Designing a minibinder against methyltransferase-like 26

The target is methyltransferase-like 26 from the Palaemonidae, a family of shrimps, and the sequence here may be a single domain of the protein.

Target sequence: MSEAKIVVEAAEKNKDPIFKVLEKVIPEKFGGDASLSALEISSGSGQHAVYFAERFPKITFQPSDVEEKYIASIKEYISGAKLQNVKEPIVIDVSKPTSEWATTVAEKSLDVIININMIHITPYNCTEGLFAAAGKLLRAGGIMATYGPYAIHGEITPESNVSFNESLKSQNAEWGLRDIDDLEKEAKKNGLTFDAMFDMPANNKTLIWVRSDSE

The binding site is mostly helical, taking in the target's Glu9 and Lys13 and a stretch from Glu159 to Gln171, with Ile121 and Trp175 on loops.

Starting binder, 92 residues: EIDLDDYEPDVTVKGNTLTVAVKDKDAGRARLVRINFELYMQVEVDIDAEDTDDGYEFSLTMLDEDDVDSDLKKIKKIFSDKGLDFEYEDLN

Computed backbone of the complex, before any changes:
């Protein structure tokens, strides 16, 4: 294993459950034969990008992150996998408007946006930026999948998620589990609707957001 | 403010599950809070937690059965780094 390659245990645990949701949702939204473009925001180590690309040969994946150590790790996973449908990672600071990103991603050019384990471990302005980017970059009918732990209707469950939320806040006061109700408000500001919620292992959820056909 | 040293946990291991029981709800909850982020970052475990009649209990299920001994060492180090050293009773 290269010295730059980072292995994240959470990614090994959640990659197949997340794939199973995508394997169900993507054909339902786009049909089984479509060639699609997907952007992963905050790809981290790169473990998901190669895992999904292997299993969705008709989807071209664009990984991204803001930290150099993660960009380097993503490159190592891509090099080792020898896949034709994963692009070299790009630098994205999702807290910034898309017009300020170092690499241009064309408006309405994406079918799918994937975001895994970012929302609760970043300041909320990254969540605001995520939904704003989804609104600009997804084509009509495109989807965003967001995976992580969430609060629901003002409540955090179960007790282990309550503990995790408190632990996150002790690391950074701006971190914490976000309420799906608040995320739905953010989505509506950006032309997205909340489509589905899937229960995941470890008391996590995968949430599906759809860019509306109008506008 | 709770001094967690005043609340000695009852720690047991059975199979791939480490269970921590504390006879005070606030002390038990605070103990998990202190270590939860590092567990999330470093160890492939499922965490279950609940209030009990006289306290608080949480369990850490080590998901890779081939790595239980290694994962236990990581867990002990995480606890130790946070000032929460423990000894456990092996129930297997």
């Amino acid at each position: 294993m290269s010295e730059a390659k980072i292995v994240v245990e959470a990614a090994e645990k959640n990659k197949d459950p997340i794939f199973k949701v995508l394997e169900k949702v993507i054909p339902e939204k786009f049909g089984g034969d479509a060639s699609l473009s997907a952007l992963e925001i905050s790809s981290g180590s790169g473990q998901h990008a190669v895992y999904f690309a292997e299993r969705f040969p008709k989807i071209t994946f664009q990984p991204s992150d803001v930290e150099e150590k993660y960009i380097a790790s993503i490159k190592e996973y891509i090099s080792g996998a020898k896949l034709q449908n994963v692009k070299e990672p790009i630098v994205i600071d999702v807290s910034k408007p898309t017009s300020e990103w170092a690499t241009t991603v064309a408006e309405k050019s994406l079918d799918v946006i994937i975001n895994i384990n970012m929302i609760h471990i970043t300041p909320y302005n990254c969540t605001e930026g995520l939904f704003a980017a989804a609104g600009k970059l997804l084509r009509a009918g495109g989807i965003m999948a967001t995976y992580g732990p969430y609060a629901i209707h003002g409540e955090i469950t179960p007790e282990s998620n309550v503990s995790f939320n408190e632990s996150l806040k002790s690391q950074n006061a701006e971190w914490g589990l976000r309420d799906i109700d608040d995320l739905e408000k953010e989505a509506k500001k950006n032309g997205l609707t909340f489509d589905a919620m899937f229960d995941m292992p470890a008391n996590n959820k995968t949430l599906i957001w759809v860019r509306s056909d109008s506008e | 403010e709770i001094d967690l040293d005043d609340y000695e946990p009852d720690v047991t291991v059975k199979g791939n599950t480490l269970t921590v029981a504390v006879k005070d709800k606030d002390a038990g909850r605070a103990r998990l809070v202190r270590i939860n982020f590092e567990l999330y970052m470093q160890v492939e475990v499922d965490i279950d937690a609940e209030d009990t009649d006289d306290g608080y209990e949480f369990s850490l299920t080590m998901l890779d059965e081939d790595d239980v001994d290694s994962d236990l060492k990581k867990i002990k180090k995480i606890f130790s780094d946070k000032g929460l050293d423990f000894e456990y009773e092996d129930l297997n």

This minibinder meets the site with its first helix, a loop just after it, and the region of its third and fourth strands. Each round mutates the best design so far and is judged against it. Every structure and outcome here is computed, and none has been measured.

1. What happens when the starting design takes Tyr40His and Ile47Pro? It underperforms in silico by a wide margin, and no reliable complex emerges. In the start, Tyr40 on the first helix rests on the target's Phe164, while Ile47 on the third strand makes a backbone hydrogen bond to the target's Ser160. Proline lacks an amide hydrogen and fits poorly in strands, making it the likelier cause.

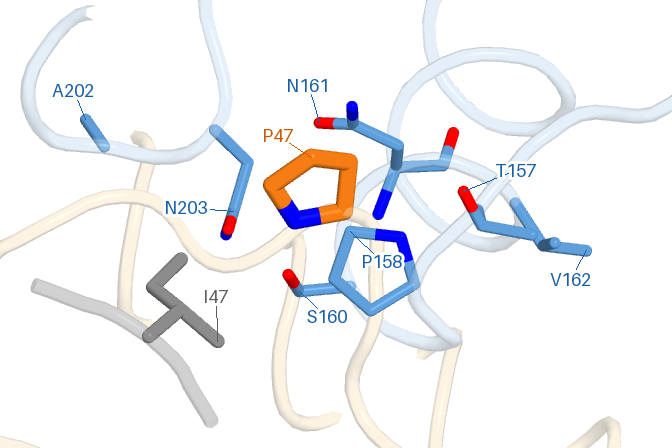
Ile47Pro overlaid on the earlier pose near the target's Pro158, Ser160 and Asn161, with the old side chain gray, the new one orange and target residues blue. The close-ups each come from a single predicted structure, whose polar contacts are dashed; a bond that most other predictions lack is treated as absent in the text.

2. How do Asn36His and Tyr40Phe fare, both on the first helix? The variant is predicted to bind better and becomes the best design so far. His36 keeps asparagine's hydrogen bond to the target's Ser163 and its contact with Phe164, adds a hydrogen bond to the Phe164 backbone, and lies against Ser160 and Ser163. Phe40 now touches the target's Ala10 and Ile121 as well as Phe164. Histidine offers both a flat face and polar atoms, which may suit this mixed surface, but either mutation could supply the gain.

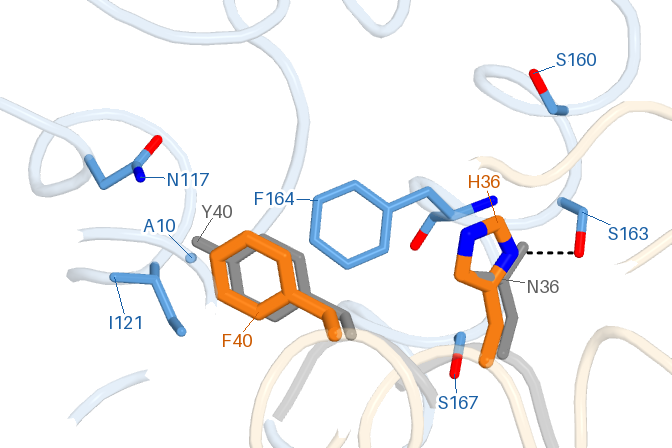
Asn36His and Tyr40Phe with the target's Ala10, Ile121, Ser160, Ser163 and Phe164.

3. What comes of Val33Arg with Glu44Asp? This pair underperforms in silico. Val33, on the first helix, sits against the target's Ser163, Glu166 and Ser167; arginine gives up Ser163 and forms no salt bridge with Glu166. In the loop, Asp44 trades contact with the target's Lys13 for Glu9, whose negative charge it still shares. Either loss could matter.

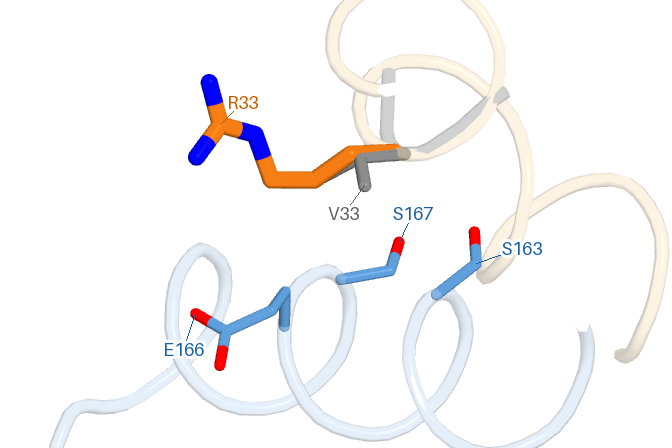
Val33Arg beside the target's Ser163, Glu166 and Ser167.

4. And Phe40His together with Val45Ala? Predicted binding is about the same, so neither is kept. His40 retains only the target's Phe164, and Ala45 on the third strand loses valine's backbone hydrogen bond to the target's Lys13. Some packing slips elsewhere, perhaps offset by a new salt bridge from the binder's Arg29 to the target's Glu166. The tolerance of His40 here points further toward proline as the trouble in round 1.

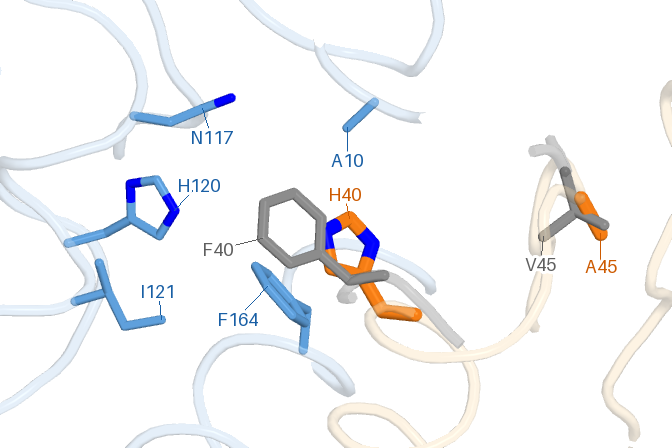
Phe40His and Val45Ala, with the target's Ala10, Ile121 and Phe164.

5. Where do Arg29Leu and Leu32Ala lead? To a design predicted to bind far worse, with no dependable placement on the target. On the first helix, Arg29 normally forms a salt bridge with the target's Glu159, and Leu32 covers the target's Ser163. Removing a charge partner and shortening a packing side chain together probably leaves this end of the helix poorly anchored.

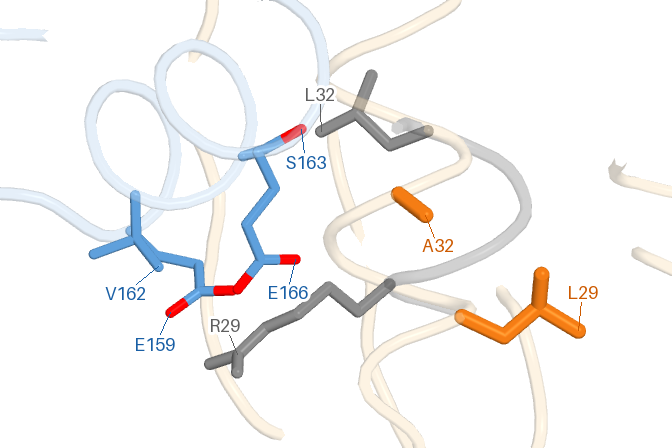
Arg29Leu and Leu32Ala overlaid on the earlier pose, near the target's Glu159, Ser163 and Glu166.

6. What about Phe40Val and Glu44Tyr? The variant outperforms in silico, and both mutations pass into the best design so far. Glu44 sat close to the like charge of the target's Glu9; neutral tyrosine lies against both Glu9 and Lys13, whose carbon chains can support a ring. Val40 touches only the target's Phe164, so phenylalanine's wider reach appears dispensable. Relief of repulsion is a plausible explanation, though the mutations are not tested apart.

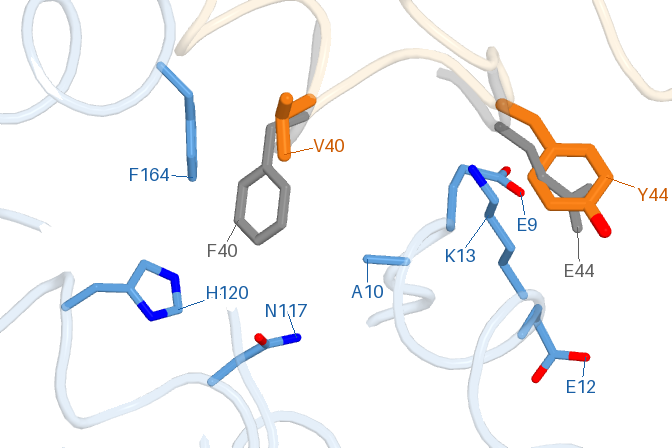
Glu44Tyr and Phe40Val with the target's Glu9, Ala10, Lys13 and Phe164.

7. How does the binder respond to His36Asn and Phe37Lys? It is predicted to bind much worse. Phe37, on the first helix, nestles among the target's Ile121, Leu168, Gln171 and Trp175. Lysine hydrogen bonds to Gln171 but loses Ile121 and brings charge into a largely nonpolar patch, which is probably costly. Asn36 also gives up histidine's hydrogen bond to the target's Phe164 backbone, though it finds one to the Ser160 backbone.

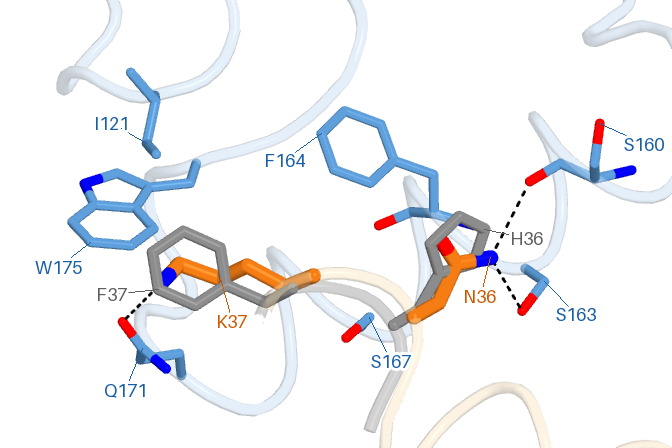
Phe37Lys and His36Asn with the target's Ile121, Ser160, Phe164, Gln171 and Trp175.

8. What do Glu38Arg and Gln42Met do? They leave predicted binding essentially unchanged and are not carried forward. Both lie on the first helix, but Glu38 only grazes the target's Gln171, and Gln42, Arg38 and Met42 make no lasting contact. Even a charge reversal seems to matter little this far out on the rim.

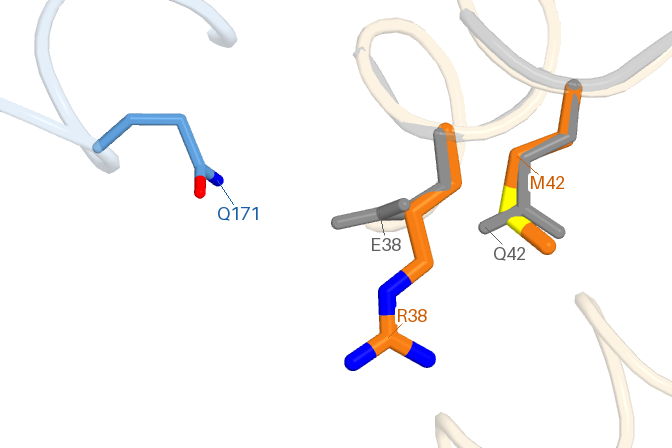
Glu38Arg and Gln42Met, with the target's Gln171.

9. How does Val33Trp do alongside Glu50Leu? The design underperforms badly in silico. Tryptophan gains a hydrogen bond to the backbone of the target's Glu166 but, like arginine earlier, loses Ser163. Position 50, on the third strand, hardly reaches the target's Glu159 with either side chain. The inference is that position 33 prefers something compact, although an effect of Leu50 on the binder's fold remains possible.

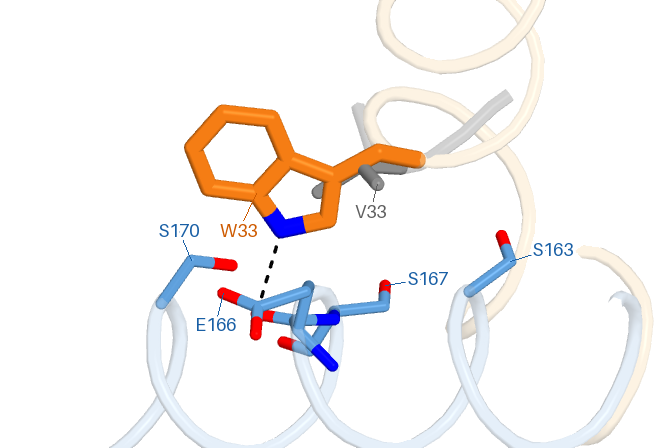
Val33Trp near the target's Ser163, Glu166, Ser167 and Ser170.

10. What follows from Leu32Pro and Val33Tyr? Binding is predicted to be far worse, and the complex cannot be modelled with confidence. Both original residues lean on the target's Ser163. Proline is likely to distort the first helix, while tyrosine puts another large side chain in valine's place.

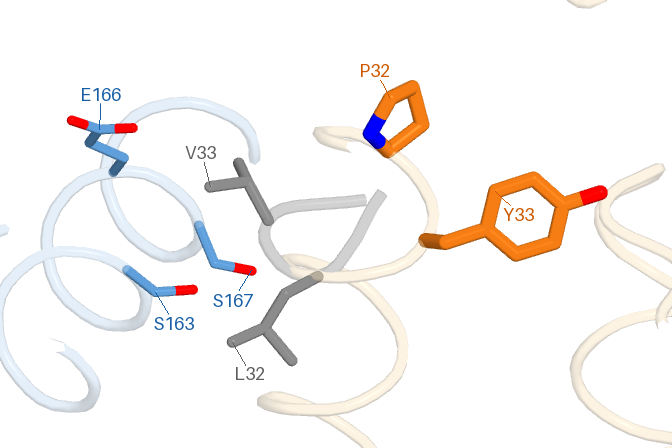
Val33Tyr and Leu32Pro overlaid on the earlier pose, with the target's Ser163, Glu166 and Ser167.

11. What is the effect of Val40Ala with Tyr56Ile? The variant falls far behind in silico. Ala40 still touches the target's Phe164. Tyr56, on the fourth strand, both lies against and hydrogen bonds to the target's Glu159, whereas the shorter isoleucine has no hydroxyl and drops out of the interface. That makes position 56 the stronger suspect.

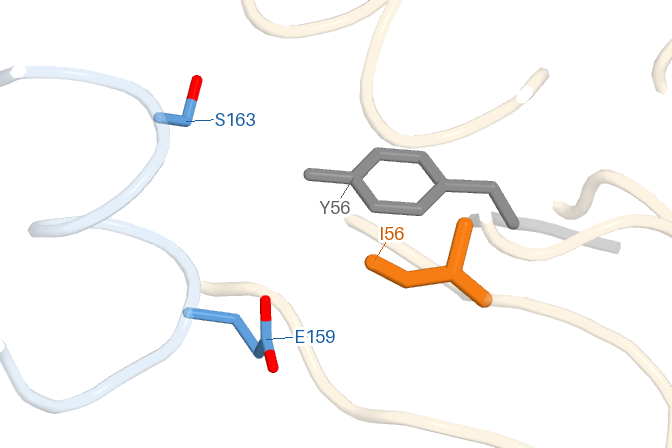
Tyr56Ile beside the target's Glu159 and Ser163.

12. And if the mutations are His36Asp and Leu63Thr? The design is predicted to bind much worse, with no trustworthy pose. Aspartate would put a negative charge where histidine fits against the target's Ser160, Ser163 and Phe164, on a helix that already carries acidic residues. Threonine also shortens the loop residue that rests on the target's Lys13, so both may contribute.

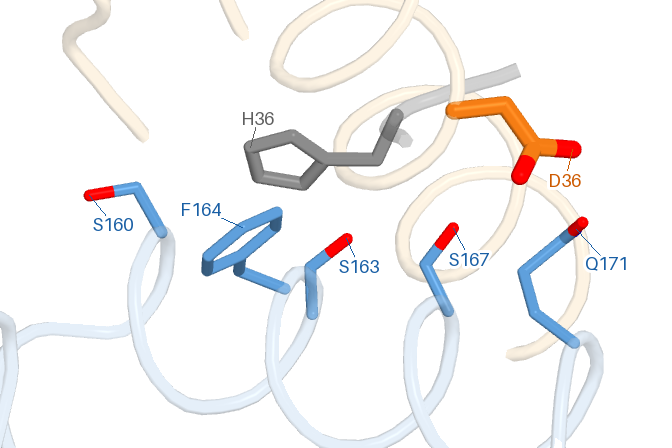
His36Asp overlaid on the earlier pose, among the target's Ser160, Ser163 and Phe164.

13. How does His36Asn fare when paired with Tyr44Gln? It underperforms in silico. Asn36 keeps the hydrogen bond to the target's Ser163, but loses the one to the Phe164 backbone and the contact with Ser160. Gln44 hydrogen bonds to the target's Glu9 yet leaves Lys13. Since glutamine is also neutral, tyrosine may offer more than the removal of charge, though Asn36 alone could explain the drop.

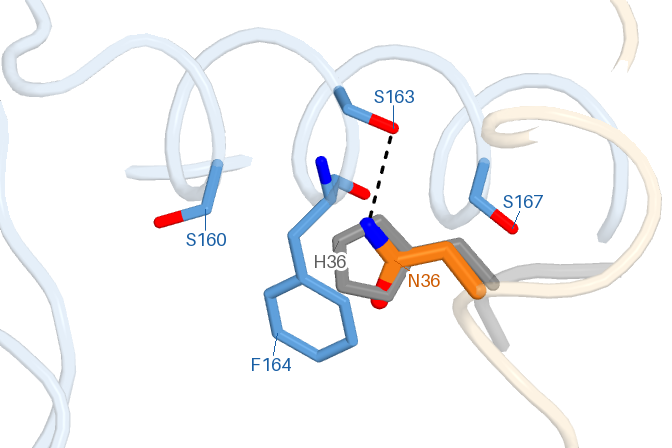
His36Asn with the target's Ser160, Ser163, Phe164 and Ser167.

14. What do Val33Lys and Tyr56Phe bring? A design predicted to bind far worse. Lys33 stops packing against the target's Ser163 and Ser167, and touches Glu166 without forming a salt bridge. Phe56 still rests on the target's Glu159 but cannot hydrogen bond to it. Both replacements of Tyr56 lack that bond, suggesting the hydroxyl matters, though neither is tested alone.

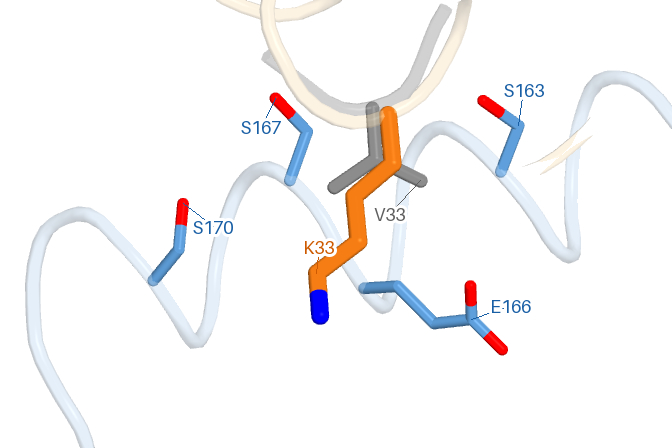
Val33Lys near the target's Ser163, Glu166 and Ser167.

15. Where do Phe37Gln and Val40Glu leave the design? It underperforms heavily in silico. Gln37 hydrogen bonds to the target's Gln171 but abandons Ile121, Leu168 and Trp175. Glu40 swaps the target's Phe164 for a salt bridge with Lys13. The new polar contacts apparently cannot repay the loss of nonpolar burial.

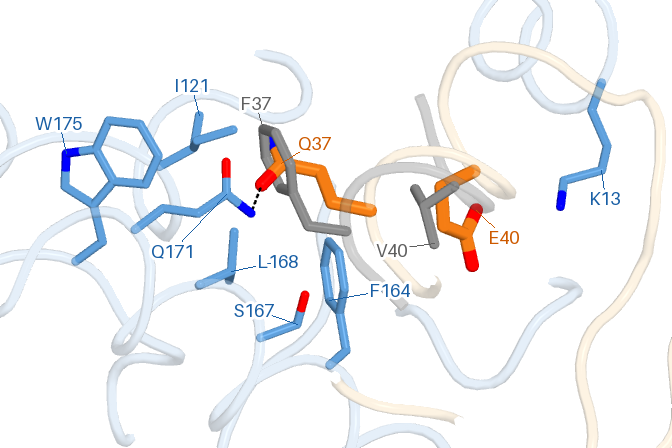
Phe37Gln and Val40Glu with the target's Lys13, Ile121, Phe164, Leu168, Gln171 and Trp175.

16. What happens with Leu32Pro and Glu50Ala? Predicted binding is far worse, and no convincing complex forms. Glu50 only brushes the target's Glu159, so it has little contact to lose. As in round 10, proline probably disrupts the first helix where Leu32 meets the target's Ser163.

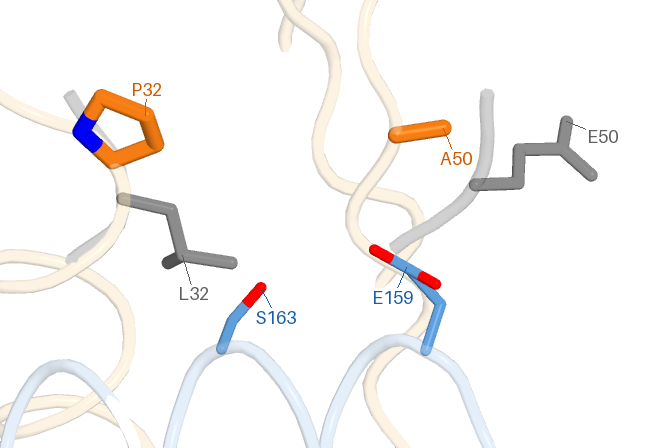
Leu32Pro and Glu50Ala overlaid on the earlier pose, with the target's Glu159 and Ser163.

17. How about Val33Lys with Phe37Trp? The pair is predicted to bind much worse. Trp37 preserves all of phenylalanine's contacts and adds the target's Phe164, so its contacts do not explain the decline. Lys33 again loses its packing on the target's Ser163 and Ser167, making it the likelier cause, although tryptophan could be too bulky.

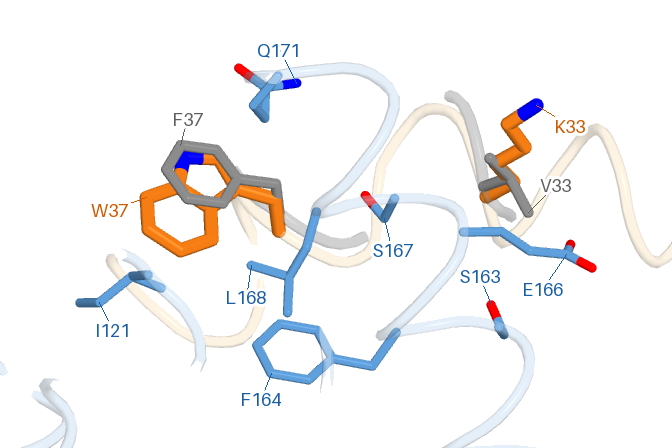
Phe37Trp and Val33Lys with the target's Ile121, Ser163, Phe164, Ser167 and Leu168.

18. What results from Phe37Pro and Tyr44Met? The variant underperforms severely in silico and has no credible pose. Proline removes the ring that sits among the target's Ile121, Leu168 and Trp175, and probably bends the first helix too. Any effect of exchanging Tyr44, which spans the target's Glu9 and Lys13, cannot be separated from that.

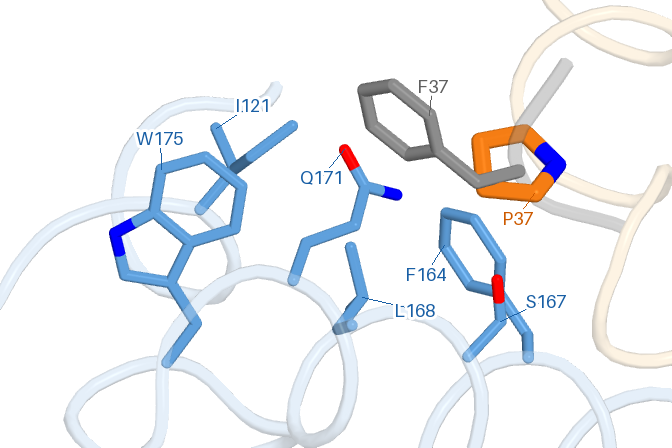
Phe37Pro overlaid on the earlier pose, near the target's Ile121, Leu168, Gln171 and Trp175.

The best design overall comes from round 6 and differs from the start by Asn36His, Tyr40Val and Glu44Tyr. It is predicted to bind far better than the start, with a confidently modelled interface.

Final sequence: EIDLDDYEPDVTVKGNTLTVAVKDKDAGRARLVRIHFELVMQVYVDIDAEDTDDGYEFSLTMLDEDDVDSDLKKIKKIFSDKGLDFEYEDLN

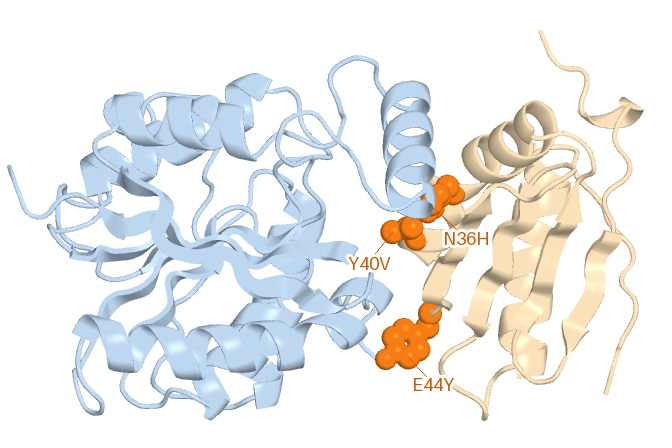
The whole final complex, with the target pale blue, the binder pale orange and side chains that differ from the start as orange spheres.

So what does this target want? Bearing in mind that mutations came in pairs, the predictions favor an unbroken first helix with phenylalanine at binder position 37, against the target's Ile121, Leu168 and Trp175. They favor histidine at 36 for packing and hydrogen bonding to the target's Ser163 and Phe164, with leucine at 32 and a compact valine at 33 covering Ser163. Position 40 is more forgiving, and valine is enough against the target's Phe164.

At the edges, the predictions favor binder Arg29 and Tyr56 as partners for the target's Glu159, and a neutral aromatic at 44 across the target's Glu9 and Lys13. The binder's Val45, Asp46 and Leu63 also engage that lysine. They weigh against proline in the contacting helix or strand, long or bulky side chains at 33, an acid at 36 or 44, and trading the nonpolar contacts at 37 and 40 for polar ones.